# Reading a minibinder interface, mutation by mutation

The target, from aspartyl/glutamyl-tRNA amidotransferase subunit B of Actinomycetes: MSESATLVVEVHVPLTPDTEVAEGESRFPWIESLVEFTTELDEAGDIFVVEEGDVFNDAYVIVITGADESTLTGIANRVANLPGIPTGVFAVVTDSDAEELGQGTTIEIS

The starting design, a 90-residue minibinder: SARKRRKYLRRLVVLRLRDLNEYVKRVLEENGASERDKRKYRRKMFRAIKKYRRRARRLLFVENPEEALEEIMEDAREEFEEIVEEFLNQ

Here is the predicted structure of the unmutated complex.
Amino acid sequence: MSESATLVVEVHVPLTPDTEVAEGESRFPWIESLVEFTTELDEAGDIFVVEEGDVFNDAYVIVITGADESTLTGIANRVANLPGIPTGVFAVVTDSDAEELGQGTTIEIS
Amino acid sequence: SARKRRKYLRRLVVLRLRDLNEYVKRVLEENGASERDKRKYRRKMFRAIKKYRRRARRLLFVENPEEALEEIMEDAREEFEEIVEEFLNQ
Repeated sequence: MSESATLVVEVHVPLTPDTEVAEGESRFPWIESLVEFTTELDEAGDIFVVEEGDVFNDAYVIVITGADESTLTGIANRVANLPGIPTGVFAVVTDSDAEELGQGTTIEIS
Repeated sequence: SARKRRKYLRRLVVLRLRDLNEYVKRVLEENGASERDKRKYRRKMFRAIKKYRRRARRLLFVENPEEALEEIMEDAREEFEEIVEEFLNQ
């Protein structure tokens, strides 16, 4: 039995379209808050961020590890409750051997 | 696909950086690092990992991504060993 695979959770936040963008404004202002939230947890040593952000299937995806599954999926719930986060957040529980995003067990969050 | 391979290698770099991070954390713990020392060196490691994660983005574009991966990891291992030596020699 190989022990090489490491538990990974992907947090998918839908990129809900916003048709109004003022000069200097972010189209998805919640992304900054999301990245800051996960970065602070990483800096504190609570998790490790594998992917700071990638766009996949119309979602902004953050990939985290470094804790047990309940902790990582709990963080996905906390993401869903950040100010301005769109509905439809889901987590994908997978491992370090997955070659693409979205390969694993999907857990609906919001 | 070559694009999928490059994304995999980038992810692999980041996971190997995690392993280095865990190694240093173990050294700090085994040698009785104070909470102040743990915060100091955790910040140094965090900044180093951020730097190497940024370099790893280039794997999507470089001619030889496997070679670039090894260069990144060689530099990372050297920097993390310097952090360990700094801690142990204070």

The site on the target spans strands carrying Val8, Phe48, Val50 and Glu51, a helix carrying Asp42, Glu43 and Ala44, and loops that include Glu52, Ser96 and Glu100. The binder faces it with helices 1 and 2.

All structures and outcomes here come from computed predictions, with no binding measured. Each variant is compared with the incumbent, the best design so far. Mutations are always in the binder.

## Arg18Tyr

Arg18, on helix 1, rests against the target's Phe48. With tyrosine here, the variant ranks far higher and becomes the incumbent.

Tyr18 keeps Phe48 and adds the target's Thr6, Thr65 and Gly66, probably because a broad ring covers this uncharged patch better than a flexible, charged chain. The binder's Arg5, Tyr8 and Arg11 also gain polar contacts with the target's Ser96–Glu99 stretch, while helix 2 loses some packing.

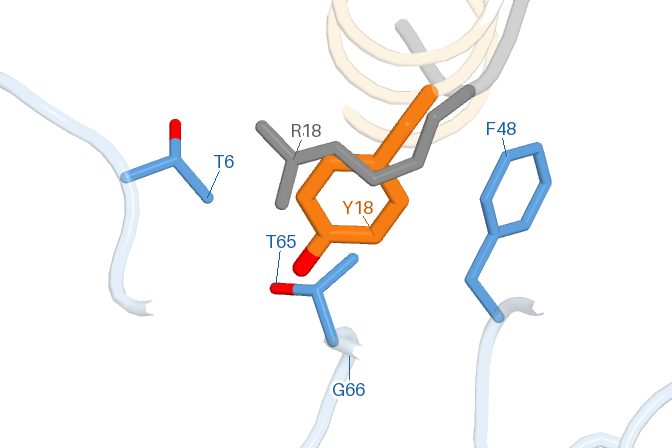
Arg18Tyr beside target Thr6, Phe48, Thr65 and Gly66, with the old side chain gray, the new one orange and target residues blue. In every panel, a dashed line is a polar contact in that particular model; a bond that most other predictions lack is treated as absent in the text.

## Arg11His

On helix 1, Arg11 lies against the target's Val50 and Leu101 and hydrogen-bonds to its Glu99 backbone. Histidine makes the modelled interaction much weaker, so arginine stays.

The variant cannot be placed reliably on the target. Histidine may be too short to span these contacts, and it is usually uncharged.

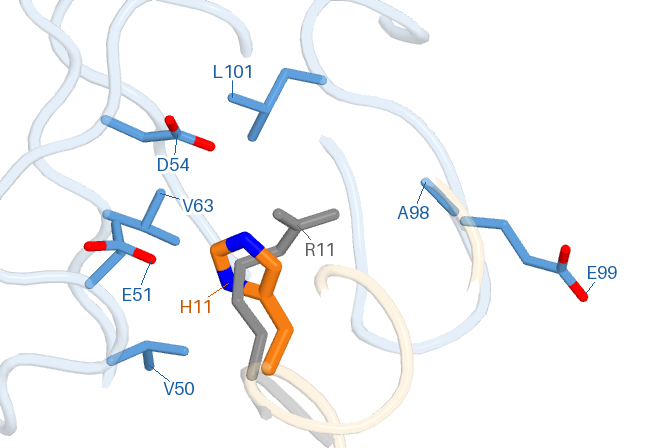
Arg11His overlaid on the incumbent's pose, near target Val50, Glu51, Glu99 and Leu101.

## Arg5Lys

Arg5, early in helix 1, forms a salt bridge with the target's Glu99. Lysine leaves the ranking essentially unchanged and is not adopted.

Lys5 makes the same bridge, suggesting that either positive side chain serves.

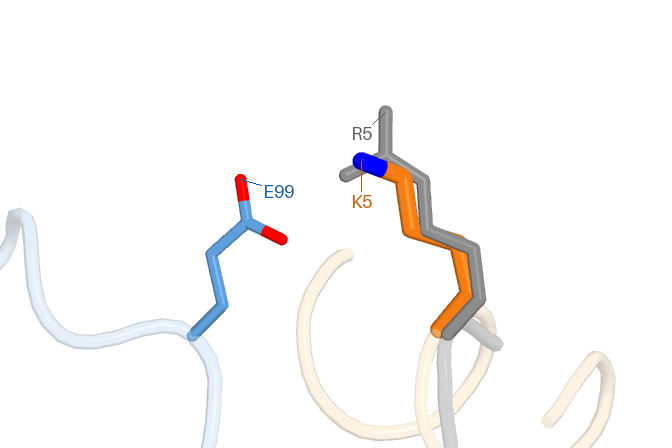
Arg5Lys beside target Glu99.

## Arg53Tyr

From helix 2, Arg53 hydrogen-bonds to the backbone of the target's Val49. Tyrosine is predicted to destabilize the complex greatly, and the incumbent stands.

Yet Tyr53 bonds to the target's backbone from Val49 to Glu51 and touches Glu52, while the binder's Lys50 gains salt bridges. On helix 1, Arg5 and Tyr8 lose their polar links to the target. Those losses, or the removal of positive charge near acidic residues, may outweigh the gains.

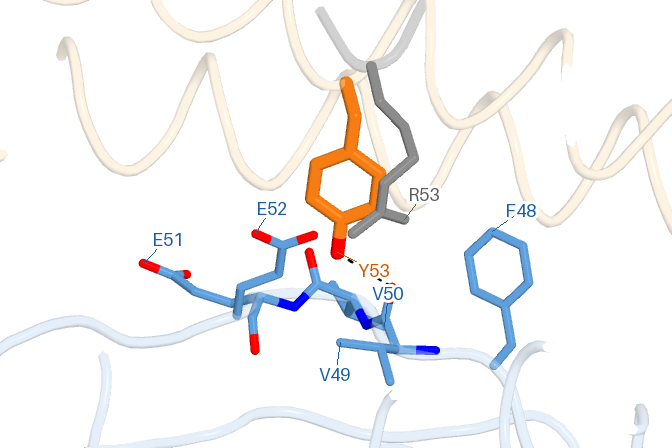
Arg53Tyr with target residues Phe48 through Glu52.

## Tyr18Phe

Tyr18 sits among the target's Thr6, Phe48, Thr65 and Gly66, and phenylalanine removes only its hydroxyl. The modelled interaction holds about steady, and tyrosine remains.

Phe18 touches the same residues, so the ring appears to do the work.

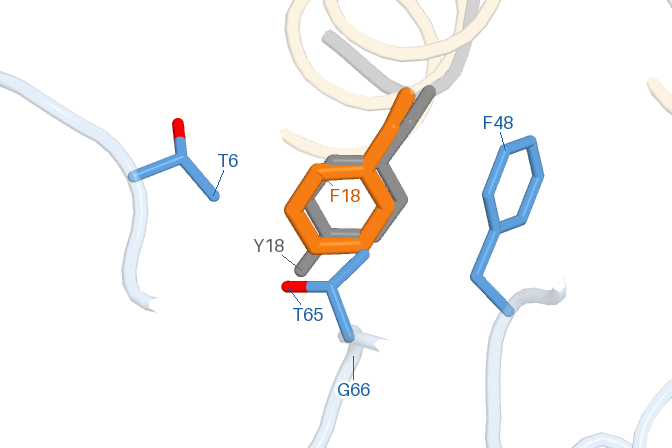
Tyr18Phe among target Thr6, Phe48, Thr65 and Gly66.

## Arg10Asp and Val14Ile

On helix 1, Arg10 forms a salt bridge with the target's Glu51, and Val14 meets its Phe48 and Val50. Changing them to aspartate and isoleucine gives a variant that ranks far lower and is dropped.

No dependable binding arrangement emerges. Aspartate could repel Glu51, or isoleucine could crowd the strand surface, but their effects cannot be separated.

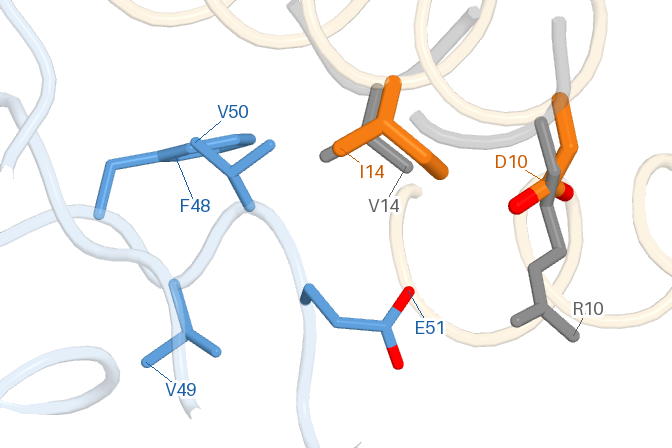
Arg10Asp and Val14Ile with target Phe48, Val49, Val50 and Glu51.

## Leu15Ser

Leu15, on helix 1, nestles against the target's Val8, Val50 and Ser96. With serine, the modelled interaction gets much weaker, so leucine is retained.

The binder's placement becomes uncertain. A small polar side chain probably cannot cover the two nonpolar valines.

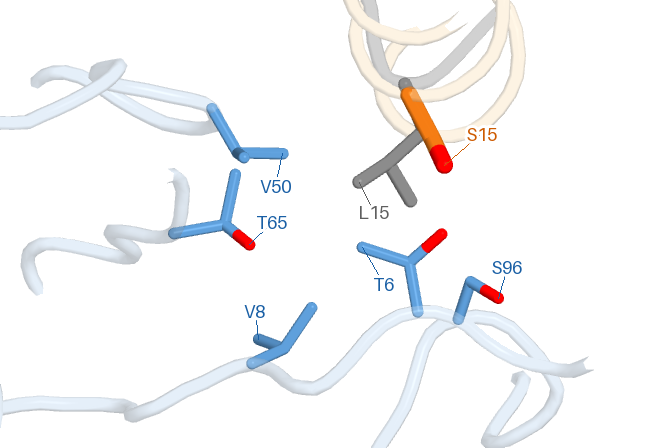
Leu15Ser overlaid on the incumbent's pose, near target Val8, Val50 and Ser96.

## Tyr8Arg and Arg53Ala

Tyr8, on helix 1, touches the target's Ala98 and Glu99 and hydrogen-bonds to its Ser96 backbone. The binder's Arg53 bonds to the backbone of target Val49. Together, the two mutations are predicted to destabilize the complex severely, and the pair is set aside.

The binder shifts: Arg8 touches Glu99, Ala53 has no lasting partner, and Arg5 and Arg11 lose their links to target Glu99, although helix 2 gains contacts with target Asp42. Losing Arg53 may contribute, as Arg53Tyr suggests, but this variant does not isolate it.

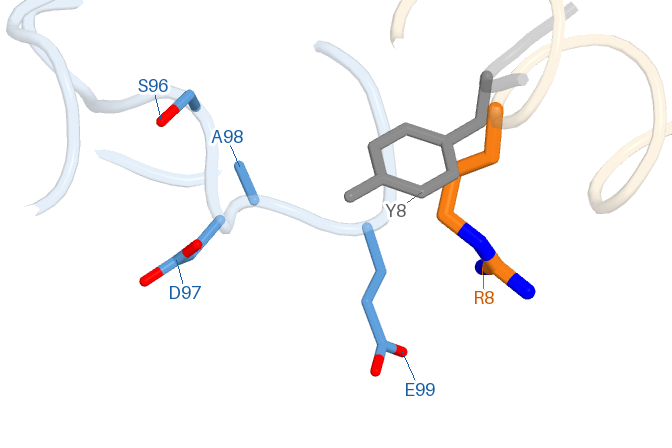
Tyr8Arg beside target Ser96, Asp97, Ala98 and Glu99.

## Arg10His

This time Arg10, the salt-bridge partner of the target's Glu51, changes alone. The histidine variant ranks lower, leaving the incumbent in place.

His10 only grazes the target's Val50 and Glu51, and the binder's Arg5 and Tyr8 lose their polar contacts. These losses may matter collectively in this particular design.

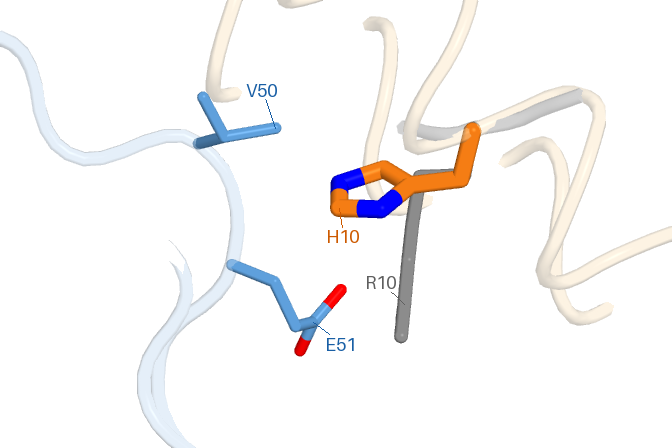
Arg10His near target Val50 and Glu51.

## Tyr8Arg and Ile49Lys

Tyr8 contacts the target's Ser96, Ala98 and Glu99, while Ile49, on helix 2, leans on its Phe48. With arginine and lysine respectively, the modelled interaction gets much stronger. Both mutations enter the new incumbent.

Lys49 still meets Phe48, and adds a salt bridge to target Asp42 and a hydrogen bond to the Val49 backbone. Arg8 touches Glu99. The binder's Asn21 and Arg42 gain contacts as its Arg5, Lys7 and Arg11 lose some. Lysine's nonpolar stem and charged tip plausibly suit this mixed surface, though the credit belongs to the pair.

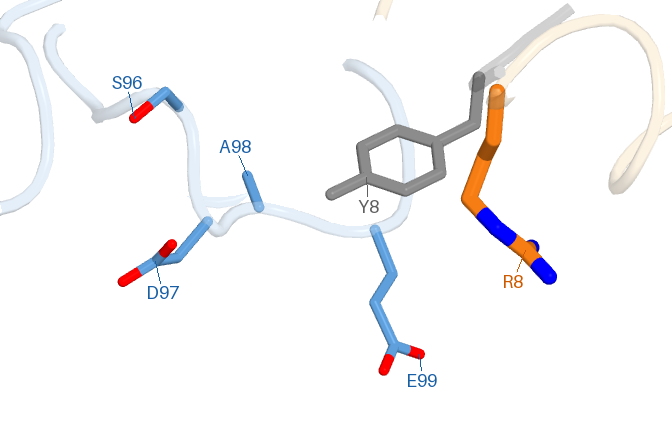
Tyr8Arg with target residues Ser96 through Glu99.

## Arg42Trp

Arg42, on helix 2, hydrogen-bonds to the backbone of the target's Glu43 and Ala44 and rests on the latter. Tryptophan ranks far lower and is not kept.

Trp42 finds no steady contact, and the binder's Lys49 loses its backbone bond. A rigid ring probably cannot reach those carbonyls as arginine does.

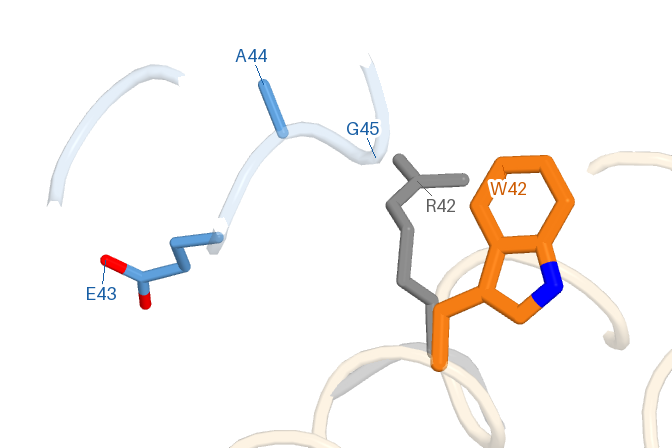
Arg42Trp beside target Glu43, Ala44 and Gly45.

## Arg10Ile

In the current incumbent, Arg10 merely brushes the target's Glu51 and Asp54. Isoleucine is predicted to destabilize the complex sharply, so arginine stays.

The variant has no trustworthy docked structure. Arginine's faint contacts do not explain so large an effect.

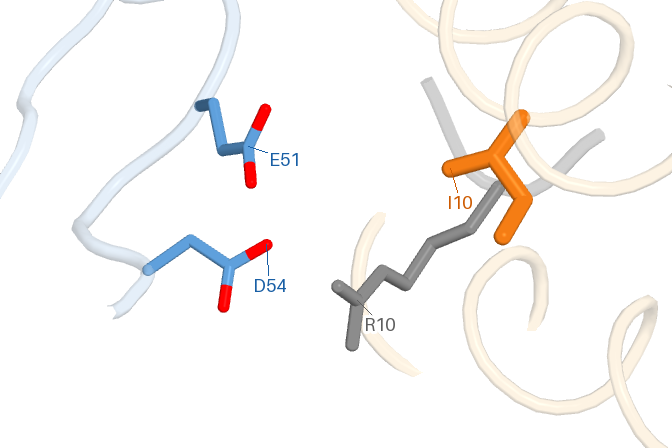
Arg10Ile near target Glu51 and Asp54.

## Arg11Lys

Arg11 now lies against the target's Val50, and lysine preserves its charge. The modelled interaction becomes far weaker, and the incumbent holds.

Lys11 instead touches the target's Ser96 and bonds to its Ala98 backbone. The binder's Lys49 loses its backbone bond, and Arg53 trades target Glu52 for Asp42. Taken with the histidine result, this suggests that arginine's reach and flat tip matter beyond charge.

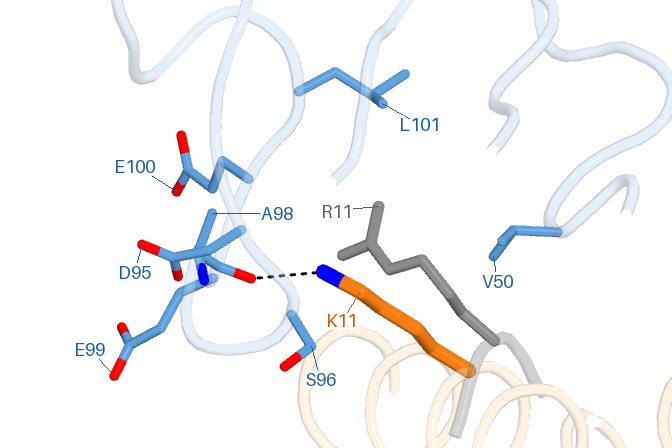
Arg11Lys with target Val50, Ser96, Ala98 and neighboring loop residues.

## Arg10Ala and Glu79Asp

Arg10 skims the target's Glu51 and Asp54, while Glu79, on helix 3, has no regular contact with the target. Shortening both yields a variant that ranks far lower and is discarded.

Its position on the target is unresolved, and the contacts do not show which mutation is responsible.

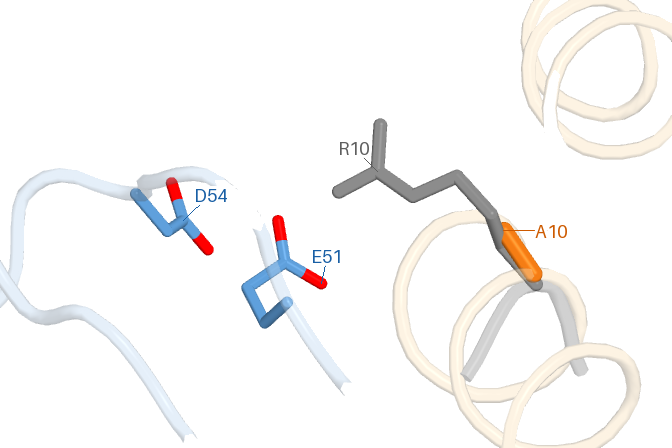
Arg10Ala near target Glu51 and Asp54.

## Val14Thr and Lys49Met

Val14 touches the target's Val50, and Lys49 engages its Asp42, Phe48 and Val49. This pair of mutations is predicted to destabilize the complex greatly, and neither is kept.

No reliable pose results. Threonine brings a hydroxyl to a nonpolar contact, and methionine lacks lysine's charged tip, so either could be costly.

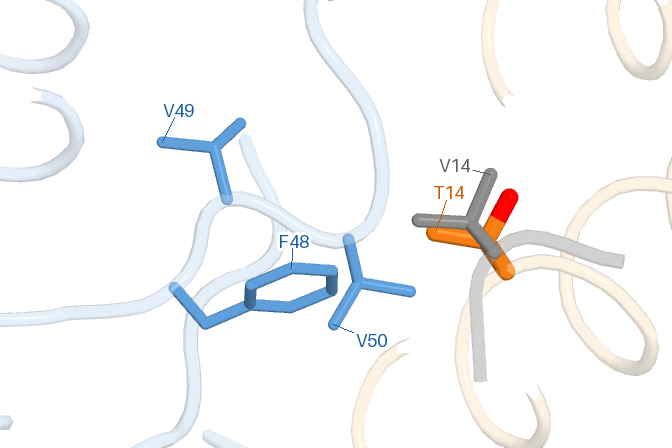
Val14Thr with target Phe48, Val49 and Val50.

## Tyr18Arg

Tyr18 still covers the target's Thr6, Phe48, Thr65 and Gly66. Restoring the starting arginine makes the modelled interaction much weaker, so tyrosine stays.

The binder no longer docks with confidence, consistent with this patch favoring an aromatic ring.

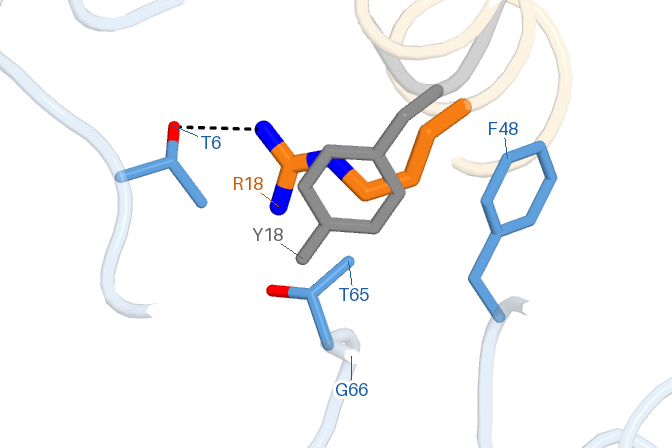
Tyr18Arg among target Thr6, Phe48, Thr65 and Gly66.

## Leu15Tyr

Leu15 currently contacts the target's Val50 and Ser96. Tyrosine is predicted to stabilize the complex, and this variant takes over as incumbent.

Tyr15 keeps both contacts and also reaches target Val8. Together with the serine result, this suggests that the position rewards enough bulk to cover the valines.

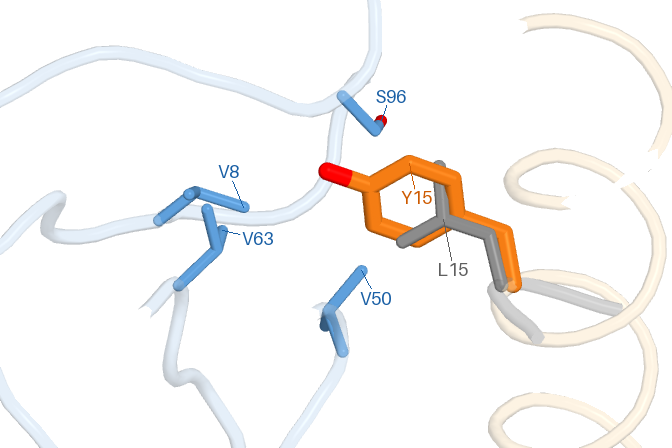
Leu15Tyr with target Val8, Val50, Val63 and Ser96.

## Arg10Glu

Arg10 makes only glancing contact with the target's Glu51, and glutamate reverses its charge. The variant ranks about level with the incumbent, which stays.

Glu10 has no persistent partner, while the binder's Arg57 gains a salt bridge to target Glu52. Positive charge at position 10 therefore seems dispensable in this design. The contacts do not explain why other replacements fare worse in earlier incumbents.

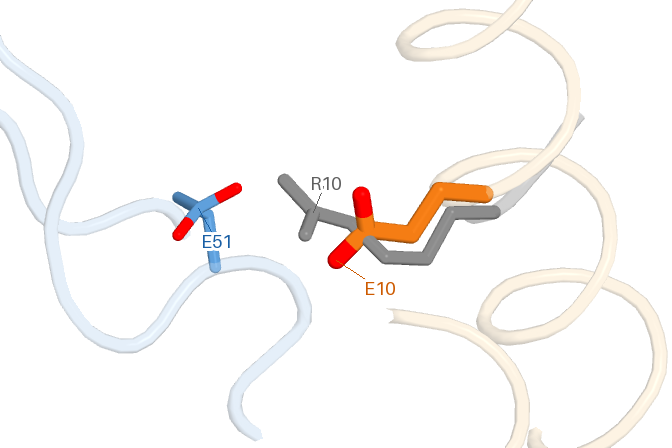
Arg10Glu near target Glu51.

## Val14Ile and Phe46Met

Val14 rests on the target's Val50, and Phe46, on helix 2, lies across its Asp42 and Glu43. With isoleucine and methionine, the modelled interaction gets far weaker, and the incumbent is retained.

Ile14 adds target Phe48, but Met46 keeps only Glu43. The binder's Arg42 and Lys49 lose backbone bonds, although Arg10 and Arg53 gain polar contacts. Helix 2 may sit less well, through either mutation or both.

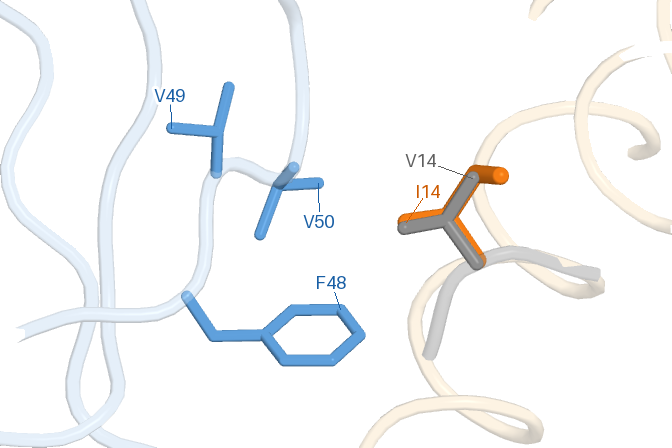
Val14Ile with target Phe48, Val49 and Val50.

## The resulting design

The best design overall carries Tyr8Arg, Leu15Tyr, Arg18Tyr and Ile49Lys: SARKRRKRLRRLVVYRLYDLNEYVKRVLEENGASERDKRKYRRKMFRAKKKYRRRARRLLFVENPEEALEEIMEDAREEFEEIVEEFLNQ

It ranks far higher than the start, and its interface is predicted with confidence.

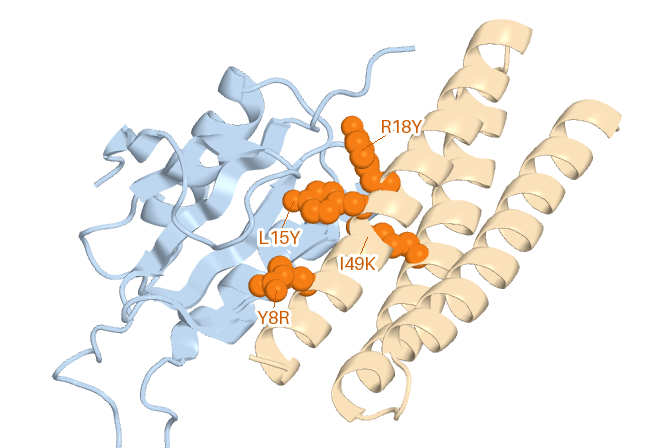
The whole final complex, with the target pale blue, the binder pale orange and side chains that differ from the start as orange spheres.

## What this target wants from a binder

The predictions favor broad side chains on helix 1 over the target's strands. Position 18 suits an aromatic ring, either tyrosine or phenylalanine, against target Phe48 and its neighbors. Position 15 suits bulk over target Val8 and Val50, with tyrosine ahead of leucine. At position 11, arginine does far better than lysine or histidine.

On helix 2, they favor long, positive side chains that reach acidic residues and exposed backbone: Arg42 at target Ala44, Arg53 at target Glu52, and Lys49, introduced together with Arg8, between target Asp42 and Val49.

They disfavor serine at 15, arginine at 18, tryptophan at 42 and tyrosine at 53. Val14 and Phe46 are sensible to keep, though the evidence comes only from paired mutations. Arginine is the cautious choice at 10, even though glutamate is tolerated once Tyr15 is present.